Target, a YCII-related domain-containing protein from Streptomyces (the sequence may be one domain of it): MLHLLFLHYVGSEQDASPFVEGHVAYLEQHHRDGTFLVSGQTVPAAIGGAIIAHGVDRGTIEQITEQDPFVAHGVAKYTITTITPGRVHASLADVLSV
Starting design, an antibody Fv with residues numbered sequentially along each chain: VH: DVQLQESGPSLVKPSQTLSLTCSVTGDPRRVSLVSWIRKFPGNRLEYMGYVNNEGKAYYNPSLKSRISITRDTSKNQYYLDLNSVTTEDTATYYCANLGLDYWGQGTLVTVSA VL: DIVLTQSPATLSVTPGNSVSLSCRASQSVYNNLHWYQQKSHESPRLLIKYADILESGIPSRFRGRGRGTRFRLSINSVETEDFGMYFCQQSSISPLTFGGGTKLEIK

Backbone model:
Amino acid sequence: MLHLLFLHYVGSEQDASPFVEGHVAYLEQHHRDGTFLVSGQTVPAAIGGAIIAHGVDRGTIEQITEQDPFVAHGVAKYTITTITPGRVHASLADVLSV
Amino acid sequence: DVQLQESGPSLVKPSQTLSLTCSVTGDPRRVSLVSWIRKFPGNRLEYMGYVNNEGKAYYNPSLKSRISITRDTSKNQYYLDLNSVTTEDTATYYCANLGLDYWGQGTLVTVSA
Amino acid sequence: DIVLTQSPATLSVTPGNSVSLSCRASQSVYNNLHWYQQKSHESPRLLIKYADILESGIPSRFRGRGRGTRFRLSINSVETEDFGMYFCQQSSISPLTFGGGTKLEIK
């Protein structure tokens, strides 16, 4: 299972300011553990952020997004699209199969 | 830092509703959403569920419709209701953050006639 | 549900010796396996997250390893404060599940 996570602010970016340090730590932890494969700002940046996640089922990735301090404090939300990969580039086959 | 504290009755009769409160205190920037977990006699742990910031609850299917988890955002409190209890529901009940990093002290609830 | 089988159920050790605890998952949980310690009359304490990441404040004598279905927790030179229950927990497939525990006791 591969999950596409799209992060959007609920209100202003300033409302999220107190939780930025915790949000960055949350992202870094999940990159370290391998659940988050890629994260970044969208282009254009005003749309928000995106994360590519792997290694957990849909119910678990939902709970993981709710651990984000931005979500826990109601300043951002995730939209989640889950796919079963149909075609995979050879350079990513081992990463996504494990 | 952040502290979690369970409270509620220690004795509940069969067929009644077990009701517990988790109070969350400490640095608001470090406070997260809360899960409920219970530990049976014999050291079996069971994840029960949580309620999200929008009030939607997620439950372990093993508890079906007997469980209700709610919260009061103004009090920073989370509530567990377990309906129609039997002696099999005797356990130590814990609240913890969603990542299960921080746990409350736990409260033993005995279900006995 | 993912079944986590811990072994041995009880492990007796003299302080200063090293031990290794096992956790086996009924199917692959990748690296989504975590280790907890619980002493008598205390709540569970997170030791190791994601198989091998030591939680802040946990002594370096604790070490985790494994991936997929087989995981181990090692304690080098056991200290008297280490006696108690040890549980593994998986976070790969809902619902979250725990192992049955290993009791570490003084020999």
């Amino acid at each position: 299972m591969l999950h596409l996570l799209f992060l959007h602010y609920v209100g202003s970016e300033q409302d999220a300011s107190p939780f930025v340090e915790g949000h960055v730590a949350y992202l870094e932890q999940h990159h370290r553990d391998g659940t988050f494969l890629v994260s970044g700002q969208t282009v254009p940046a005003a749309i928000g952020g995106a994360i590519i996640a792997h290694g957990v089922d849909r119910g678990t990735i939902e709970q993981i997004t709710e651990q984000d301090p931005f979500v826990a404090h109601g300043v951002a939300k995730y939209t989640i699209t889950t796919i079963t990969p149909g075609r995979v580039h050879a350079s990513l086959a081992d990463v996504l199969s494990v | 830092d952040v502290q979690l504290q369970e409270s509620g009755p220690s004795l509940v009769k069969p067929s009644q509703t077990l009701s517990l409160t988790c109070s969350v205190t400490g640095d608001p920037r470090r406070v997260s959403l809360v899960s409920w977990i219970r530990k049976f006699p014999g050291n079996r742990l069971e994840y029960m569920g949580y309620v999200n910031n929008e009030g939607k609850a997620y439950y372990n299917p093993s508890l079906k419709s007997r469980i209700s988890i709610t919260r009061d955002t103004s009090k920073n409190q989370y509530y567990l209701d377990l309906n129609s209890v039997t002696t099999e529901d005797t356990a130590t009940y814990y609240c913890a953050n969603l990542g299960l990093d921080y746990w409350g002290q736990g409260t033993l609830v005995t279900v006995s006639a | 549900d993912i079944v986590l089988t811990q072994s041995p159920a009880t492990l007796s050790v003299t302080p200063g010796n090293s031990v290794s605890l096992s956790c086996r998952a009924s199917q692959s949980v990748y690296n989504n396996l975590h280790w907890y310690q619980q002493k008598s009359h205390e709540s569970p304490r997170l030791l190791i997250k994601y198989a091998d990441i030591l939680e802040s404040g946990i002594p370096s004598r604790f070490r985790g390893r494994g991936r997929g279905t087989r995981f181990r927790l090692s304690i080098n030179s056991v200290e008297t404060e280490d006696f108690g229950m040890y549980f593994c927990q998986q976070s790969s497939i809902s619902p979250l599940t725990f192992g049955g525990g290993t009791k570490l006791e003084i020999k």
Every structure here, and the direction of every change in binding, is a computer prediction that no experiment has confirmed.

Candidate 1: four sites, both chains

What happens if the working design, here the starting design, takes heavy-chain Y50N with light-chain Y30H/K49P/S92P? Heavy-chain Y50 (CDR-H2) packs on target Q63 and E66. Light-chain Y30 (CDR-L1) packs on target H54, G55 and V98, and framework K49 hydrogen-bonds to target Q29. Light-chain S92 (CDR-L3) hydrogen-bonds to the backbone of target G55 and pairs backbone to backbone with D57.

Result: the candidate scores far below the working design, which stays unchanged. The model finds no trustworthy placement, so there are no new contacts to read. Proline's rigid backbone may disturb the pairing at light-chain 92, but four mutations arrive together and the blame cannot be divided.

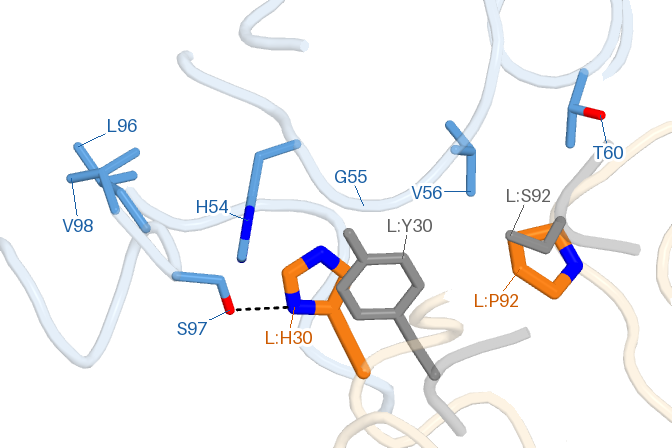
Light-chain S92P and Y30H near target H54, G55, V56 and V98, with old side chains gray, new ones orange and target residues blue. Dashes in these pictures mark polar contacts in a single prediction; a bond that most other predictions lack is treated as absent in the text.

Candidate 2: light-chain I93Y

Can an aromatic ring replace the aliphatic side chain at light-chain 93? I93 sits in CDR-L3 and packs on target D57.

Result: the mutation is predicted to be harmless, neither gain nor loss, and is not carried forward. Y93 still packs on target D57. Elsewhere, light-chain Y30 loses its packing on H54, I53 its packing on R32, and S94 a hydrogen bond to D57. The site probably tolerates either side chain because both can cover D57.

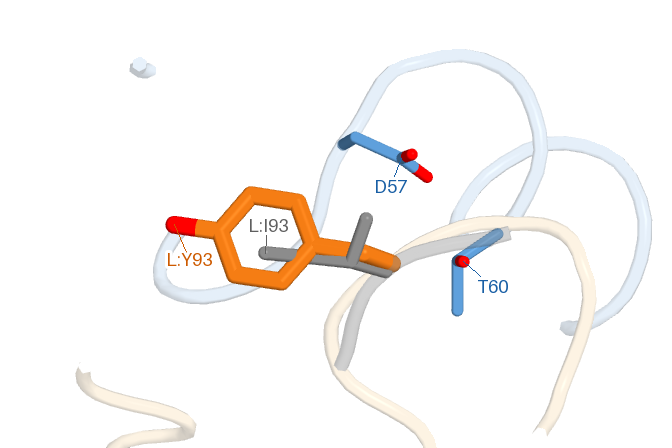
Light-chain I93Y beside target D57 and T60.

Candidate 3: light-chain I53Y

Does the same swap work in CDR-L2, where light-chain I53 packs on target R32?

Result: no clear change is predicted, and the working design stays as it is. Y53 packs on target R32 just as I53 does. A likely reading is that R32 offers a surface either side chain can lie against.

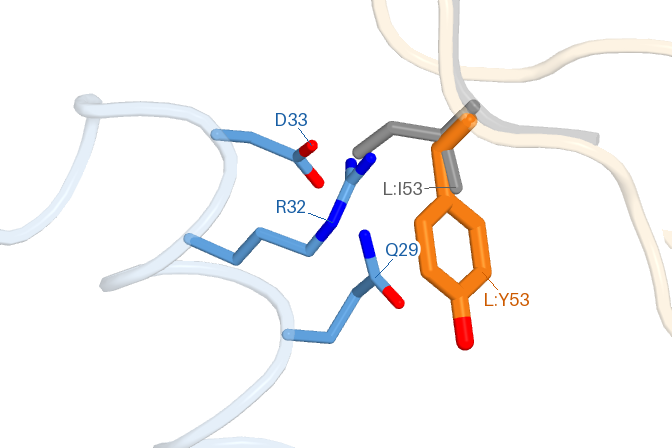
Light-chain I53Y beside target Q29, R32 and D33.

Candidate 4: acids and a histidine

How does the complex respond to heavy-chain E54D/L98E with light-chain Y50H/S94D? Heavy-chain E54 (CDR-H2) forms a salt bridge with target K77, and L98 (CDR-H3) packs on target E66 and Q67. Light-chain Y50 (CDR-L2) packs on and hydrogen-bonds to target D33. Light-chain S94 (CDR-L3) hydrogen-bonds to target D57 and T60 through both its backbone and its side chain.

Result: the set is predicted to destabilize the complex strongly, and nothing is kept. No reliable pose emerges. Charge offers one plausible reason: E98 would sit near target E66, and D94 near target D57, placing like charges together. The separate effects remain unknown.

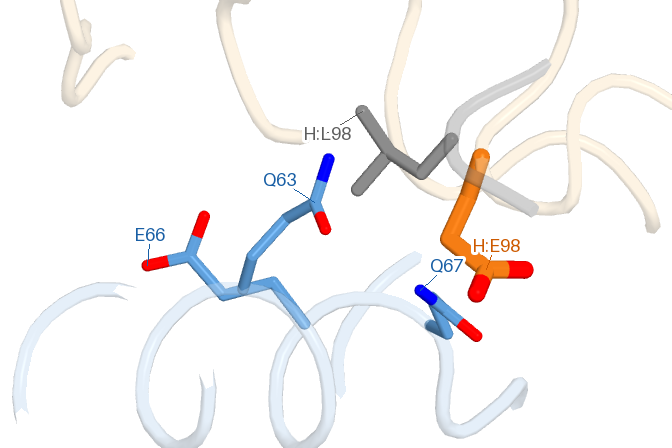
Heavy-chain L98E, laid onto the earlier pose, near target Q63, E66 and Q67.

Candidate 5: larger side chains and a proline

Is there room for heavy-chain N52F/G99L with light-chain Y30W/S92P? Heavy-chain N52 (CDR-H2) packs on and hydrogen-bonds to target E66, while G99 (CDR-H3) only grazes Q67. Light-chain Y30 packs on target H54, G55 and V98. S92 holds the backbones of G55 and D57.

Result: a large predicted loss, so the working design stands. The model again gives no dependable placement. Phenylalanine cannot replace the side-chain hydrogen bond of N52, which may contribute, though no single mutation can be singled out.

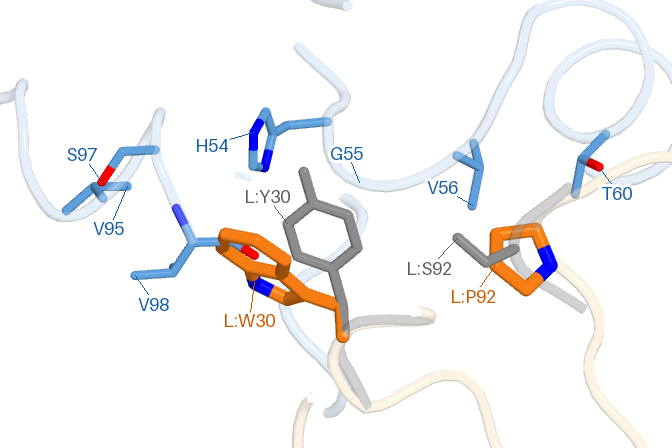
Light-chain S92P and Y30W, laid onto the earlier pose, near target H54, G55, V56 and V98.

Candidate 6: phenylalanine in both chains

What if heavy-chain L33F and light-chain Y30F are made together? Heavy-chain L33 (CDR-H1) packs on target A72, and light-chain Y30 packs on target H54, G55 and V98.

Result: the pair is computed to be highly unfavorable and is dropped. No usable pose is returned. Y30F removes only a hydroxyl group, and L33F adds bulk against a small alanine, but the contacts do not show which change matters.

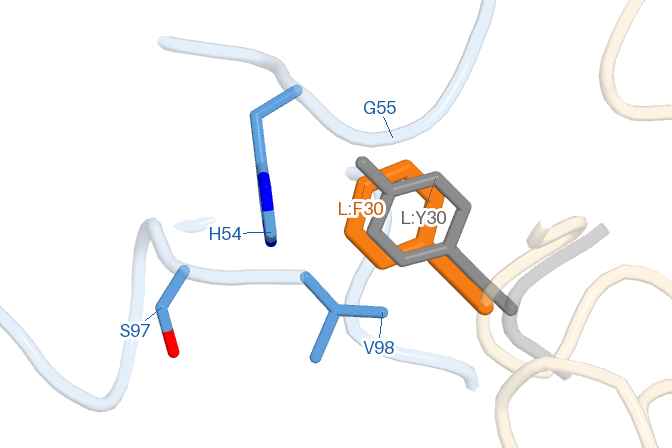
Light-chain Y30F near target H54, G55, S97 and V98.

Candidate 7: light-chain S94K

Can light-chain S94 carry a long, positive side chain? The serine is small, and its backbone and side chain both hydrogen-bond to target D57 and T60; its side chain also reaches the backbone of T60.

Result: this single mutation is predicted to be very harmful, and the working design is retained. No confident placement replaces the old one. Lysine's charge should suit nearby D57, so size is the likelier problem: the long side chain may not fit where a small serine sits close to the target.

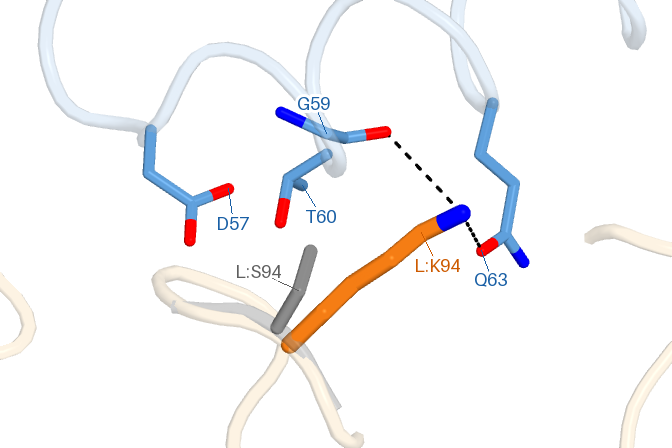
Light-chain S94K near target D57, G59, T60 and Q63.

Candidate 8: light-chain S92L

Does light-chain 92 need a polar side chain? S92 uses its side chain to hydrogen-bond to the backbone of target G55, while its own backbone pairs with that of D57.

Result: the leucine version scores far below the working design, which does not change. There is no trustworthy new pose. Leucine's side chain cannot form hydrogen bonds, so losing the link to G55 is a reasonable suspect.

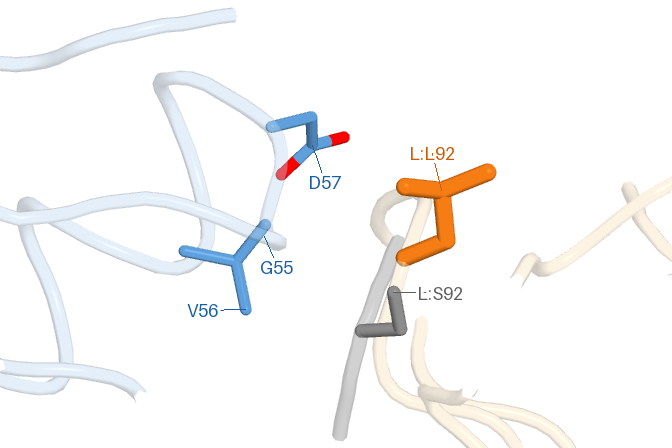
Light-chain S92L near target G55, V56 and D57.

Candidate 9: four polar replacements

Do new polar groups help when heavy-chain N52R/G99Y joins light-chain K49S/I93N? Heavy-chain N52 packs on and hydrogen-bonds to target E66, and G99 lightly touches Q67. Light-chain K49 hydrogen-bonds to target Q29, and I93 packs on D57.

Result: a plain predicted loss, and the working design remains. This time the pose is readable. Heavy-chain R52 gains a salt bridge with target E62, Y99 hydrogen-bonds to H30, and N53 hydrogen-bonds to E66. Against that, heavy-chain E54 loses its salt bridge with K77, Y50 and L98 lose their packing on E66, and light-chain S49 has no steady contact. The new contacts apparently do not repay the lost ones.

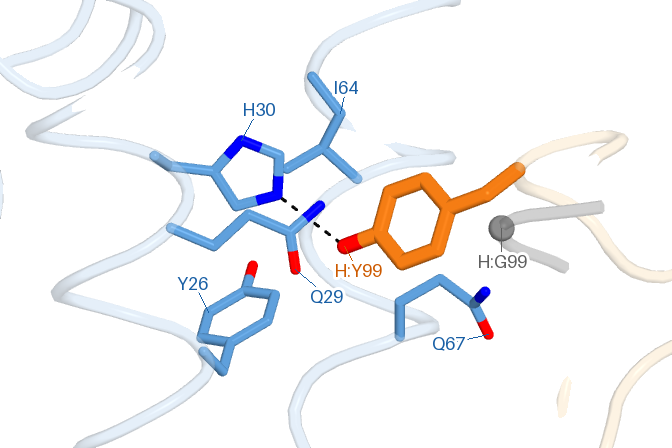
Heavy-chain G99Y near target Y26, Q29, H30, I64 and Q67.

Candidate 10: four heavy-chain sites

How much can the heavy-chain surface change at once, with R29S/L33A/Y50R/Y58M? R29 packs on target P18 and F19, L33 on A72, and Y50 on Q63 and E66. Y58 (CDR-H2) makes only light contact with E62 and E66.

Result: the combination is predicted to be strongly destabilizing, and none of it is adopted. The placement is not reliable. Two mutations, R29S and L33A, shorten side chains that pack on the target, which may thin the interface, but the effects are not separated.

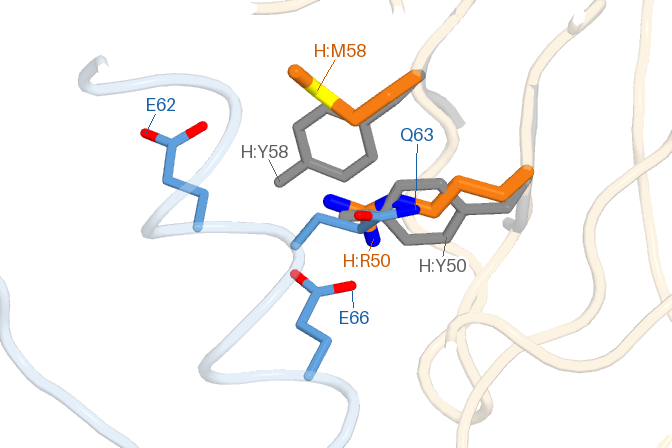
Heavy-chain Y50R and Y58M, laid onto the earlier pose, near target E62, Q63 and E66.

Candidate 11: charge in CDR-L3

What do heavy-chain L33F/Y58H and light-chain S92R/S94D do together? Heavy-chain L33 packs on target A72 and Y58 brushes E62 and E66. Light-chain S92 bonds to the backbones of G55 and D57, and S94 to D57 and T60.

Result: another large predicted loss; the working design is untouched. No new contact can be read with confidence. D94 would bring a negative charge close to target D57, a possible cause, yet the other three mutations are equally present.

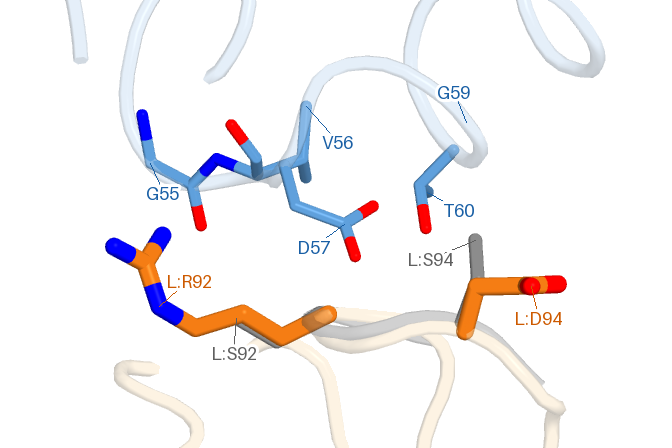
Light-chain S92R and S94D, laid onto the earlier pose, near target G55, D57, G59 and T60.

Candidate 12: reshaped hydrophobics and an arginine

Will the interface accept heavy-chain L33I/L98F with light-chain S94R/L96Y? Heavy-chain L33 packs on target A72 and L98 on E66 and Q67. Light-chain S94 hydrogen-bonds to D57 and T60, while L96 barely reaches Q63.

Result: the candidate is computed to be far less favorable than the working design and is set aside. The model settles on no clear pose. Arginine is much larger than serine, so crowding at light-chain 94 is a fair guess, not an isolated cause.

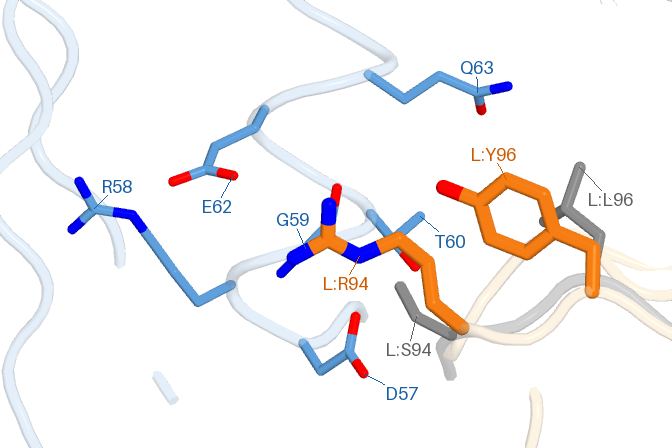
Light-chain S94R and L96Y, laid onto the earlier pose, near target D57, G59, T60 and Q63.

Candidate 13: heavy-chain R29K, light-chain S91H

What follows from a conservative change in CDR-H1 and a larger ring in CDR-L3? Heavy-chain R29 packs on target P18 and F19. Light-chain S91 makes only slight contact with V56 and T60.

Result: the pair is predicted to stabilize the complex, a plain gain, and becomes the working design. Light-chain H91 now hydrogen-bonds to target T60 through both backbone and side chain, and packs on T60 and Q63. Heavy-chain K29 touches the target less than R29 did, and light-chain N32, K49 and I53 each lose a contact. Histidine's larger, polar ring plausibly helps, but the two mutations are not tested apart.

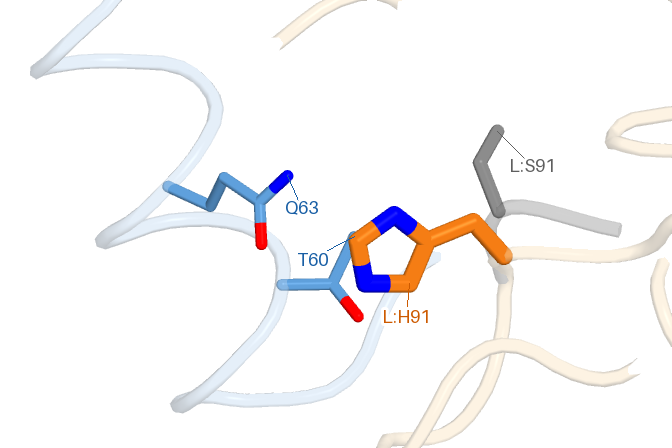
Light-chain S91H near target T60 and Q63.

Candidate 14: light-chain Y50R

Does a positive charge suit light-chain 50, where Y50 packs on and hydrogen-bonds to target D33?

Result: about even with the working design, so the mutation is not kept. R50 still packs on D33 and adds a hydrogen bond to target T35. Light-chain N32 regains its bond to the backbone of G55, but H91 loses a hydrogen bond to T60 and S94 one to D57. Gains and losses may simply offset each other.

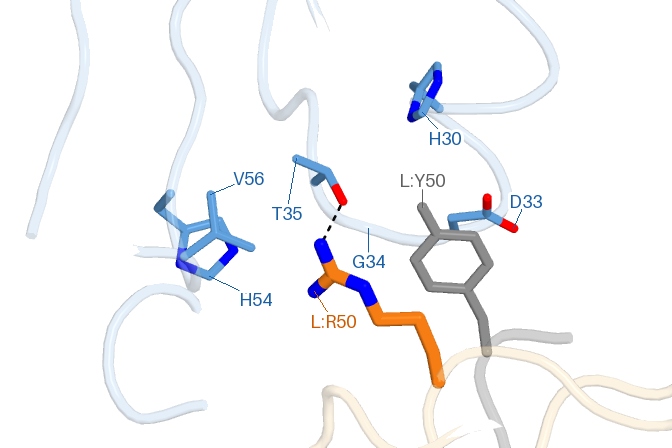
Light-chain Y50R near target H30, D33, T35 and H54.

Candidate 15: heavy-chain Y58K, light-chain I93Y

Can a lysine exploit the acidic patch near heavy-chain Y58, which lightly touches target E62 and E66, while light-chain I93, now barely touching D57 and T60, becomes tyrosine?

Result: predicted to be harmless but no better, and neither mutation is carried forward. Heavy-chain K58 forms salt bridges with target E62 and E66, and light-chain Y93 packs on D57. The contacts look richer, and they do not explain why no gain follows.

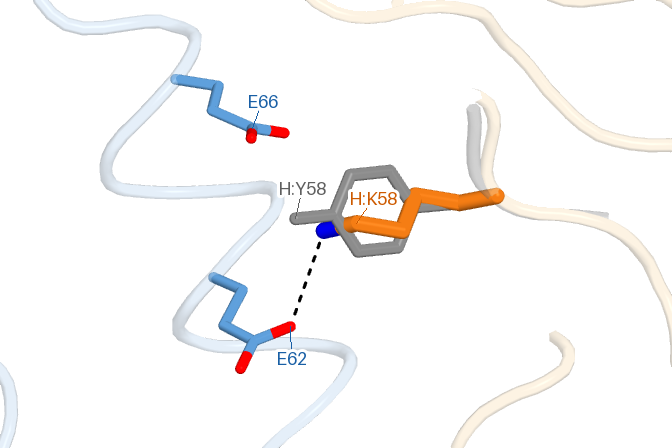
Heavy-chain Y58K near target E62 and E66.

Candidate 16: light-chain S92R

What does arginine do alone at light-chain 92, where S92 bonds to the backbone of target G55 and pairs with that of D57?

Result: a plain predicted gain, and S92R joins the working design. R92 keeps both links, its side chain also hydrogen-bonds to the backbone of V98, and its backbone bonds to T60. Light-chain I93 packs on D57 again, while Y30 loses its packing on G55. Arginine is polar and long, which probably lets it hold G55 and reach further.

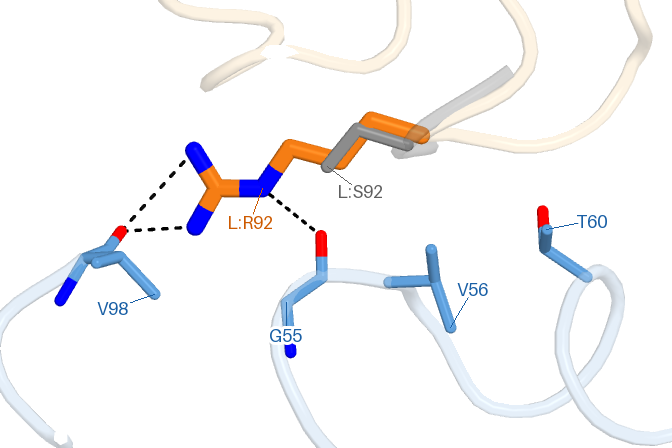
Light-chain S92R near target G55, V56, T60 and V98.

Candidate 17: four sites, mostly light-chain

Where do heavy-chain K29R and light-chain N32V/Y50K/I93Y lead? Heavy-chain K29 packs on target F19. Light-chain N32 (CDR-L1) barely touches V56, Y50 packs on and hydrogen-bonds to D33, and I93 packs on D57.

Result: the set scores above the working design, a plain gain, and replaces it. Light-chain K50 forms a salt bridge with D33 and hydrogen-bonds to T35, and V32 packs on V56. Heavy-chain R29 and light-chain Y93 keep their earlier packing. Light-chain N31 and R92 lose bonds to the backbones of D33 and G55. Opposite charges at K50 and D33 likely contribute, though the credit is shared.

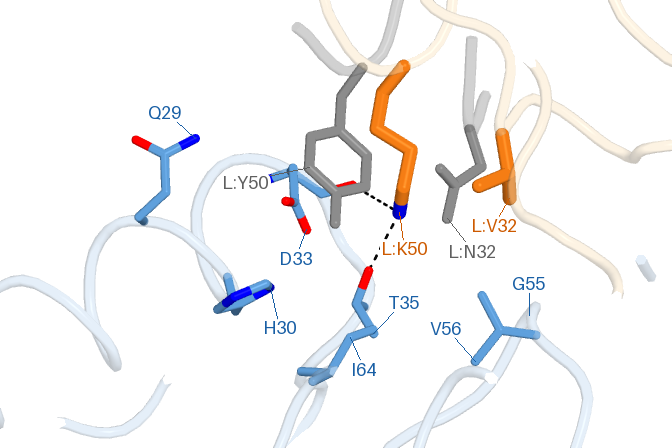
Light-chain Y50K and N32V near target H30, D33, T35 and V56.

Candidate 18: heavy-chain N52D, light-chain I53T

Can heavy-chain N52, which packs on and hydrogen-bonds to target E66, become an acid while light-chain I53, packed on D33, becomes threonine?

Result: a large predicted loss; the working design stays. The binder shifts to a different pose, where D52 packs on target A25 and T53 has no steady contact. Repulsion between D52 and E66 may drive the shift, but I53T could also contribute.

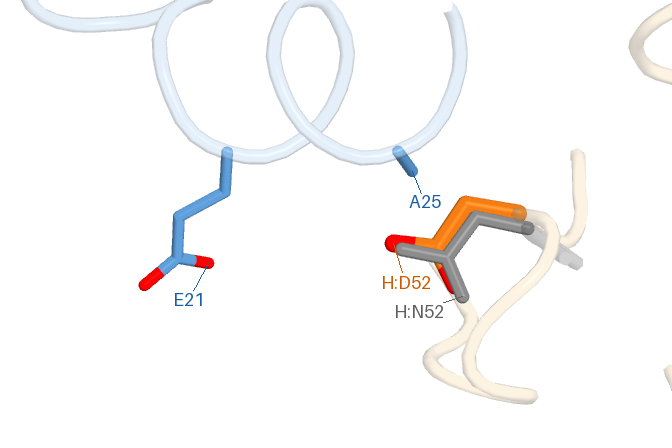
Heavy-chain N52D near target E21 and A25, with the old binder laid onto the new pose.

The final design

The overall best is the design from candidate 17, with a large predicted gain over the start. It carries light-chain N32V/Y50K/S91H/S92R/I93Y; its heavy chain matches the starting one, since position 29 is arginine again.

Final design: VH: DVQLQESGPSLVKPSQTLSLTCSVTGDPRRVSLVSWIRKFPGNRLEYMGYVNNEGKAYYNPSLKSRISITRDTSKNQYYLDLNSVTTEDTATYYCANLGLDYWGQGTLVTVSA VL: DIVLTQSPATLSVTPGNSVSLSCRASQSVYNVLHWYQQKSHESPRLLIKKADILESGIPSRFRGRGRGTRFRLSINSVETEDFGMYFCQQHRYSPLTFGGGTKLEIK

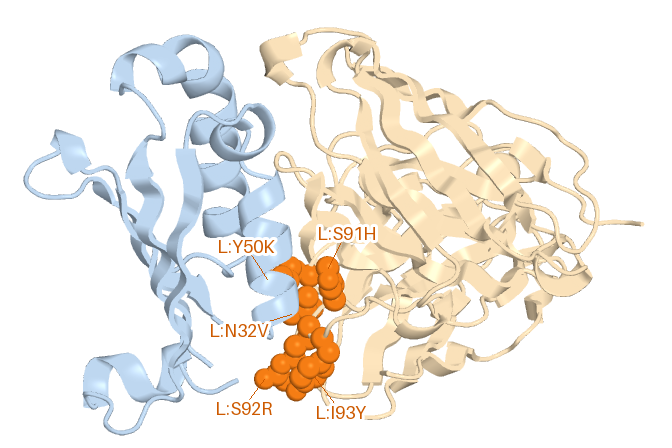
The whole final complex, target pale blue and binder pale orange, with side chains that differ from the start as orange spheres.

What this target wants from a binder

On the light chain, the predictions favor a small, uncharged residue at 94, beside target D57 and T60: lysine alone is very unfavorable, and aspartate and arginine fail in combinations. At 92 they favor a polar side chain that can reach backbone groups; arginine helps alone, leucine does not, and proline appears only in failing sets. Histidine at 91 and lysine at 50, facing T60 and D33, belong to improved sets, but their own shares are unproven. Position 93 accepts isoleucine or tyrosine, and 53 accepts either when changed alone. Tyrosine at 30 is best kept, with the caution that its replacements were never tested alone.

On the heavy chain, the predictions favor keeping L33 against A72, Y50, N52 and L98 around Q63 and E66, and E54 opposite K77. Every set that alters them loses, though none isolates one position. Avoid adding acids near target E66 or D57, and do not count on an extra salt bridge to bring a gain.